# Designing an antibody Fv against a DUF2155 domain-containing protein

The target is a DUF2155 domain-containing protein from Rhodobacterales.

Target sequence: MMWRAAAVMGLACFAFPLGAQEQAEIGTGAVLRWLDRTAGETGDVEVSNASAVAIGKLRVELGECRYPAGNPSGDAFAFLTVHPEEGARPIYSGWMIASSPALNPLEHPRYDIWVLRCTTG

Starting Fv, numbered sequentially along its heavy (H:) and light (L:) chains: VH: EVQLVESGGGVVQPGRSLRLSCAASGFTFSSYTMHWVRQAPGKGLEWVAVIHSDGDVKYYADSVKGRFTISRDNSKSTLYLQMNNLRAEDTAVYYCAREGDFLVTPSGQVVMVLEYWGQGTLVTVSS VL: QSVLTQPPSVSAAPGQKVTISCSGSSSNIGKYGVSWYQQLPGTAPKLLIYDNNQRPSGIPDRFSGSKSGTSATLGITGLQTGDEADYYCGTQDITYPDWVFGGGTKLTVL

All structures and binding effects described here are computed predictions rather than measurements.

## Step 1: H:S31→T / L:P97→S

Replacing H:S31 with threonine and L:P97 with serine is predicted to be deleterious. In CDR-H1, H:S31 only grazes target R66, whereas the threonine hydrogen-bonds to it through the backbone. Position L:97, in CDR-L3, makes no lasting target contact with either side chain.

Elsewhere, the L:T95 backbone gains a hydrogen bond to target R89, but H:Q109 loses its bond to target N104. That loss may matter, as may the removal of a proline that restrains the loop. The starting design is kept.

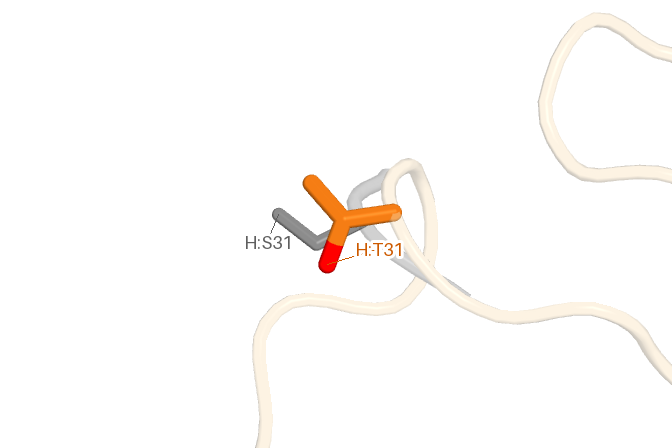
Close-up of H:S31→T, with the old side chain gray and the new one orange; target residues, blue in these close-ups, are too distant to be drawn here. In every panel, a dashed line is a polar contact in that particular model; some don't hold up in repeat predictions, and the text doesn't count them.

## Step 2: H:F102→L / L:Y96→W

The prediction for H:F102→L with L:Y96→W is strongly deleterious. Originally, H:F102 in CDR-H3 lies against target A24, R66, F77 and W95, while L:Y96 in CDR-L3 rests on target R89.

The variant cannot be placed reliably, so its contacts are unknown. Leucine may lack the flat surface that suits the target's aromatic rings, or tryptophan may crowd the light-chain loop. Both replacements are dropped.

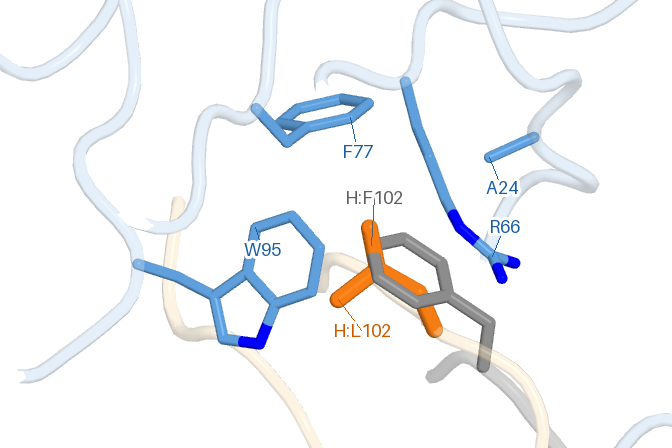
H:F102→L beside target A24, R66, F77 and W95.

## Step 3: H:S107→Y / L:Q92→L

Together, H:S107→Y and L:Q92→L are predicted to be highly deleterious. Both original residues sit at the margin of contact, H:S107 of CDR-H3 near target L103 and L:Q92 of CDR-L3 near target F79.

No dependable binding geometry emerges for the variant. Added bulk in one loop or a lost polar group in the other could be responsible, so a lightly contacting position is not necessarily free to change. The starting design stays.

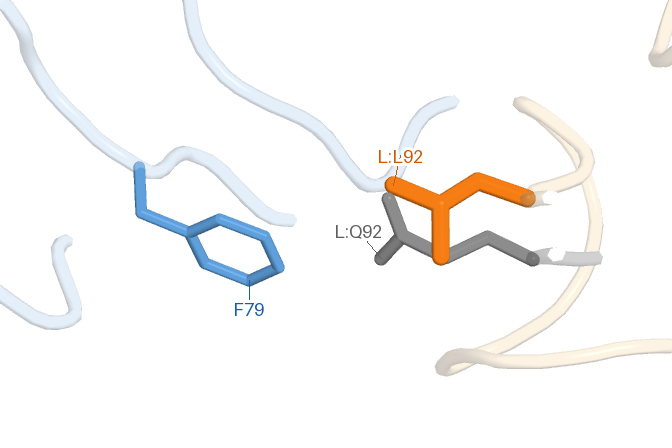
L:Q92→L with target F79.

## Step 4: H:L103→N / L:P97→Q

A large deleterious effect is predicted for H:L103→N with L:P97→Q. The CDR-H3 leucine packs against target Q21, while the proline has no stable contact.

The variant's position on the target is uncertain. Asparagine offers less nonpolar surface than leucine, and glutamine removes proline's backbone constraint. Both losing pairs so far that alter L:P97 also alter something else, so its role remains unresolved. Neither replacement is retained.

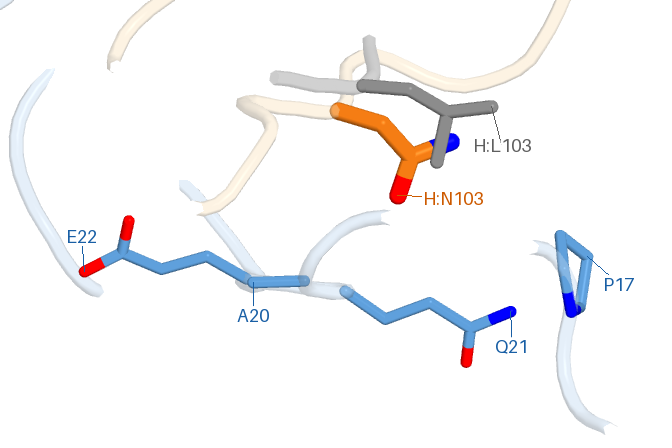
H:L103→N near target P17, A20, Q21 and E22.

## Step 5: H:H52→F

The single replacement H:H52→F is predicted to be beneficial. This CDR-H2 histidine only brushes target E64. Phenylalanine packs against both E64 and target F79, and L:P97 also comes into contact with target S93.

A slightly larger, nonpolar ring probably fills the space better, meeting the aromatic face of F79 and the aliphatic part of E64. This variant becomes the best design so far.

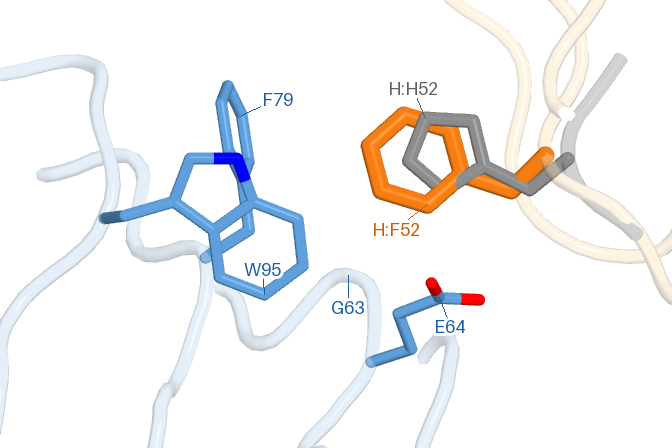
H:H52→F among target G63, E64, F79 and W95.

## Step 6: L:I94→V

Shortening L:I94 to valine is predicted to be deleterious. Either residue at this CDR-L3 position packs against target Y92 and forms a backbone-to-backbone hydrogen bond with target S93.

The local contacts therefore do not explain the result. Isoleucine's extra carbon may give a closer fit, and the variant also loses the bond between H:Q109 and target N104, as in step 1. Isoleucine stays.

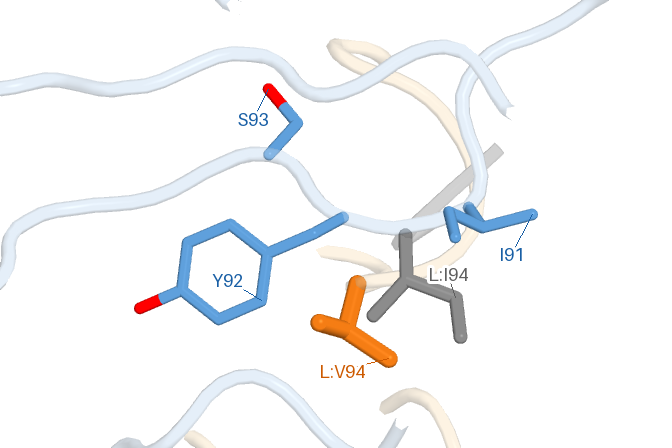
L:I94→V beside target I91, Y92 and S93.

## Step 7: H:F52→K / H:D56→E

The CDR-H2 pair H:F52→K / H:D56→E has a deleterious predicted effect. Lysine keeps contact with target E64 but gives up target F79, and it forms no salt bridge despite the neighboring acid. Glutamate only skims target A50, against which H:D56 packs.

The binder shifts, and L:P97 leaves target S93. Poorer packing at either position could account for the decline, and the best design so far is unchanged.

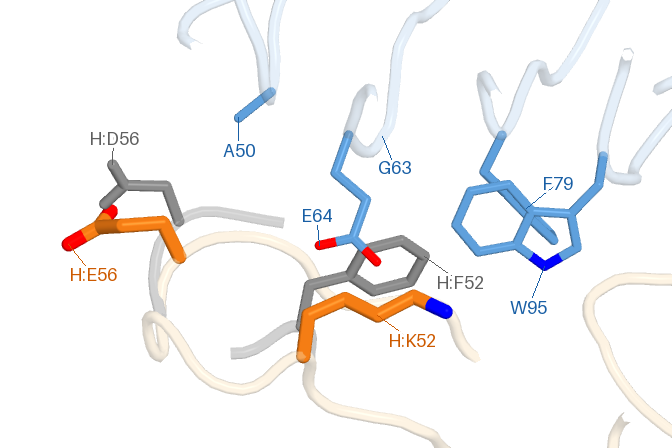
H:F52→K / H:D56→E with target A50, G63, E64, F79 and W95.

## Step 8: H:Q109→G / L:I94→K

Combining H:Q109→G with L:I94→K is predicted to be strongly deleterious. In CDR-H3, H:Q109 packs against target L103 and hydrogen-bonds to target N104. Glycine leaves only faint contact with target I97 and L103.

The lysine preserves isoleucine's contacts with target Y92 and S93 and adds a salt bridge to target E107. H:F52 also reaches target W95, and L:K31 reaches N104. These gains apparently fail to compensate. Losing the glutamine and loosening its loop is a plausible cause, although the lysine may contribute. The pair is discarded.

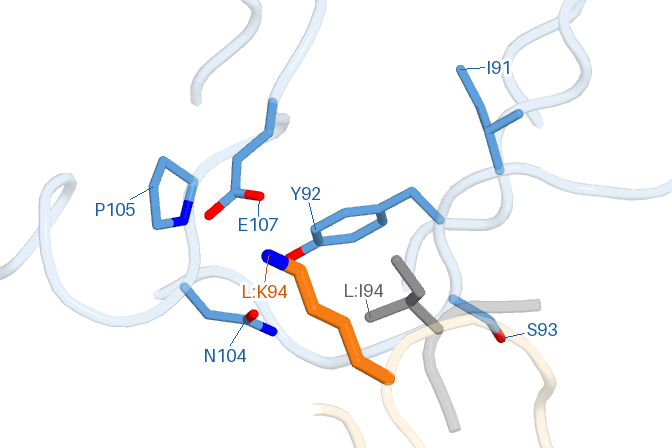
L:I94→K near target I91, Y92, S93, N104, P105 and E107.

## Step 9: H:F52→S / H:G108→R

For H:F52→S with H:G108→R, the predicted effect is severely deleterious. Beforehand, H:F52 packs against target E64 and F79, and H:G108 in CDR-H3 lies just within reach of target I97 and L103.

The variant yields no trustworthy placement. Serine is probably too small to replace the ring, while arginine may be too bulky or unable to adopt glycine's backbone shape. The step 5 design remains the best design so far.

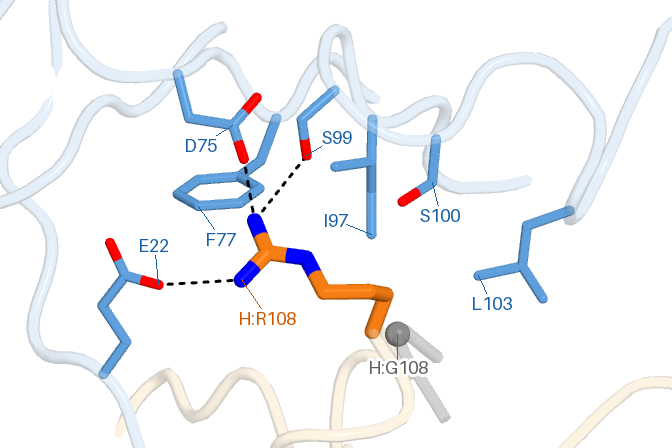
H:G108→R with target E22, D75, F77, I97, S99, S100 and L103.

## Step 10: H:V57→S / H:V104→R

Replacing two valines, H:V57→S and H:V104→R, is predicted to be beneficial. In CDR-H2, serine keeps valine's packing against target A50 and G63 and adds hydrogen bonds to their backbones. In CDR-H3, arginine keeps the contact with target F77 and adds a salt bridge to target D75.

Each replacement thus supplies a polar partner while preserving packing, though their contributions cannot be separated. The binder also shifts: H:F52 meets target W95, L:K31 hydrogen-bonds to the backbone of target L103, and L:P97 leaves target S93. Both replacements enter the best design so far.

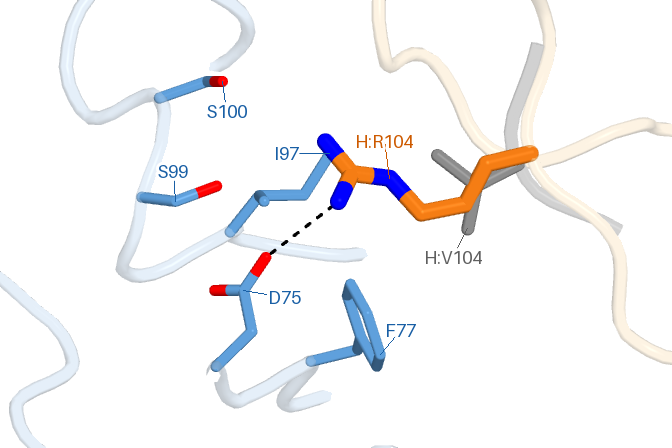
H:V104→R beside target D75, F77, I97, S99 and S100.

## Step 11: H:F52→W

Enlarging H:F52 to tryptophan is predicted to be highly deleterious. Phenylalanine packs against target E64, F79 and W95. Tryptophan keeps E64 and F79 but trades W95 for target G63.

The binder moves, separating H:Y59 from F79 and breaking the hydrogen bonds from L:K31 to target L103 and from the L:Y96 backbone to target S93. The larger ring seems to fit only at the expense of contacts in both chains. Phenylalanine is kept.

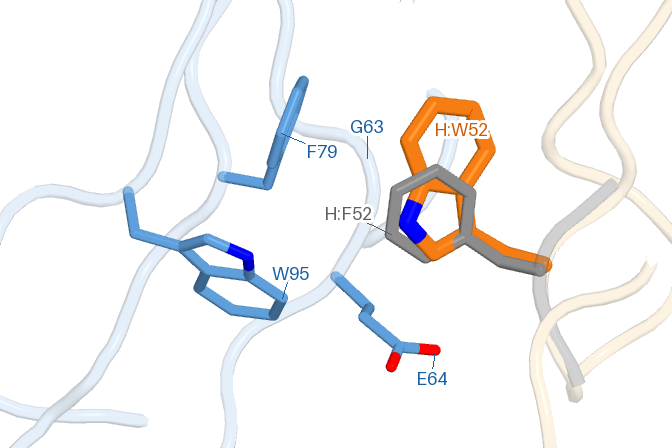
H:F52→W among target G63, E64, F79 and W95.

## Step 12: H:T33→Q / H:F52→W

Paired with H:T33→Q, H:F52→W is again predicted to be deleterious, though less severely. In CDR-H1, threonine lightly touches target E64 and R66, and glutamine lightly touches E64 and target W95. Tryptophan now keeps all of phenylalanine's partners and adds target G63.

H:R104 gains a salt bridge to target E22 and packing against target I97. H:Y59 exchanges packing on target F79 for a hydrogen bond to target E61, while H:S57 loses its bonds to the backbones of target A50 and G63. Comparison with step 11 suggests that glutamine helps accommodate the tryptophan, but the step 10 design still stands.

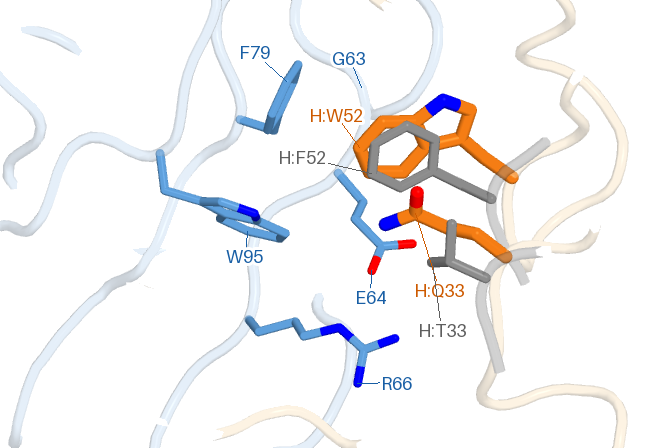
H:T33→Q / H:F52→W with target G63, E64, R66, F79 and W95.

## Step 13: L:Y96→L

L:Y96→L is predicted to be neutral. Tyrosine packs against target R89 and makes a backbone hydrogen bond to target S93, whereas leucine only grazes both. H:S57 also loses its bond to the backbone of target A50.

These contacts appear to contribute little, or their loss is offset in a way the structure does not reveal. Without a predicted gain, tyrosine is retained.

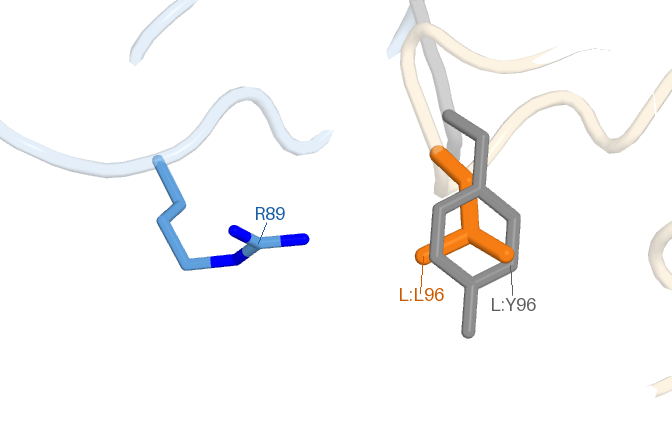
L:Y96→L next to target R89.

## Step 14: H:T33→Q / H:D54→L

A beneficial effect is predicted for H:T33→Q with H:D54→L. Glutamine again makes only slight contact with target E64 and W95, in place of threonine's with E64 and target R66. In CDR-H2, aspartate scarcely reaches target N49, while leucine packs against target I26.

H:S53 gains a hydrogen bond to R66 and H:R104 packs against target I97, although L:Y96 loses its backbone bond to target S93. Pairing leucine with isoleucine is an attractive hydrophobic explanation, but leucine is never tested alone. Both replacements are carried forward.

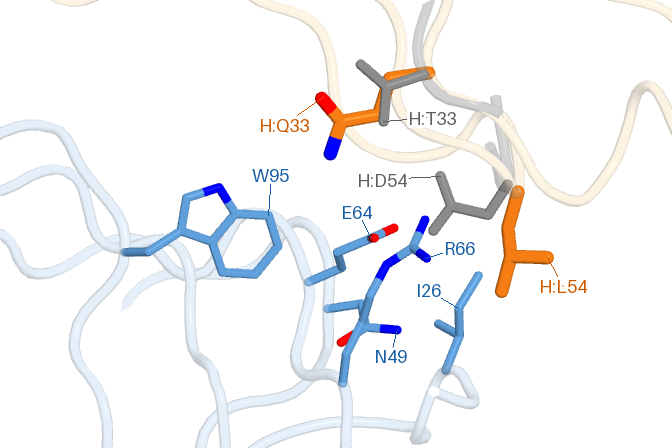
H:T33→Q / H:D54→L with target I26, N49, E64, R66 and W95.

## The final design

The step 14 design is the best overall, with a confidently modelled interface and a large predicted improvement over the start. It carries H:T33→Q / H:H52→F / H:D54→L / H:V57→S / H:V104→R.

Final sequence: VH: EVQLVESGGGVVQPGRSLRLSCAASGFTFSSYQMHWVRQAPGKGLEWVAVIFSLGDSKYYADSVKGRFTISRDNSKSTLYLQMNNLRAEDTAVYYCAREGDFLRTPSGQVVMVLEYWGQGTLVTVSS VL: QSVLTQPPSVSAAPGQKVTISCSGSSSNIGKYGVSWYQQLPGTAPKLLIYDNNQRPSGIPDRFSGSKSGTSATLGITGLQTGDEADYYCGTQDITYPDWVFGGGTKLTVL

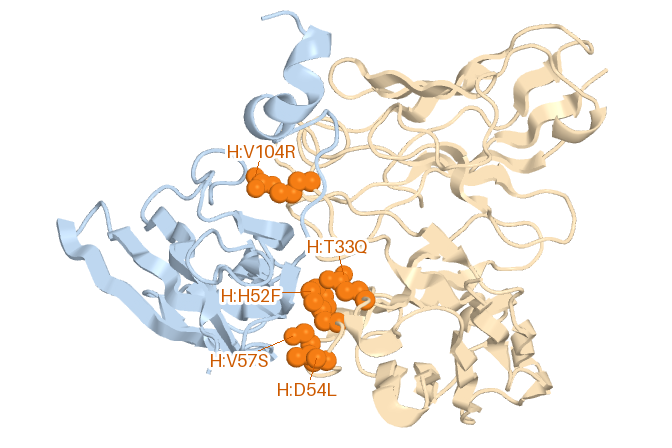
The final complex, with the target pale blue, the binder pale orange and the side chains that differ from the start shown as orange spheres.

## What this target wants from a binder

The predictions favor nonpolar cover for the target's aromatic residues F77, F79 and W95, supplied by H:F52, H:Y59, H:F102, H:V110 and H:M112. The clearest preference is at H:52, where phenylalanine outperforms both histidine and tryptophan.

Around this core, the favored designs match side chains to nearby groups: a small hydroxyl at H:57 for the backbone of target A50 and G63, a long cation at H:104 for target D75, and a hydrophobe at H:54 for target I26. Each of these is supported only as part of a pair. The predictions also favor keeping H:Q109 bonded to target N104 and isoleucine at L:94 against target Y92, while L:96 tolerates leucine.

They argue against shortening L:I94 to valine and against a bulkier ring at H:52. With less certainty, they disfavor small or charged residues at H:52, removing the H:F102 ring, and adding bulk at H:107 or H:108. A new salt bridge or hydrogen bond is not enough to predict a gain when established contacts are lost alongside it.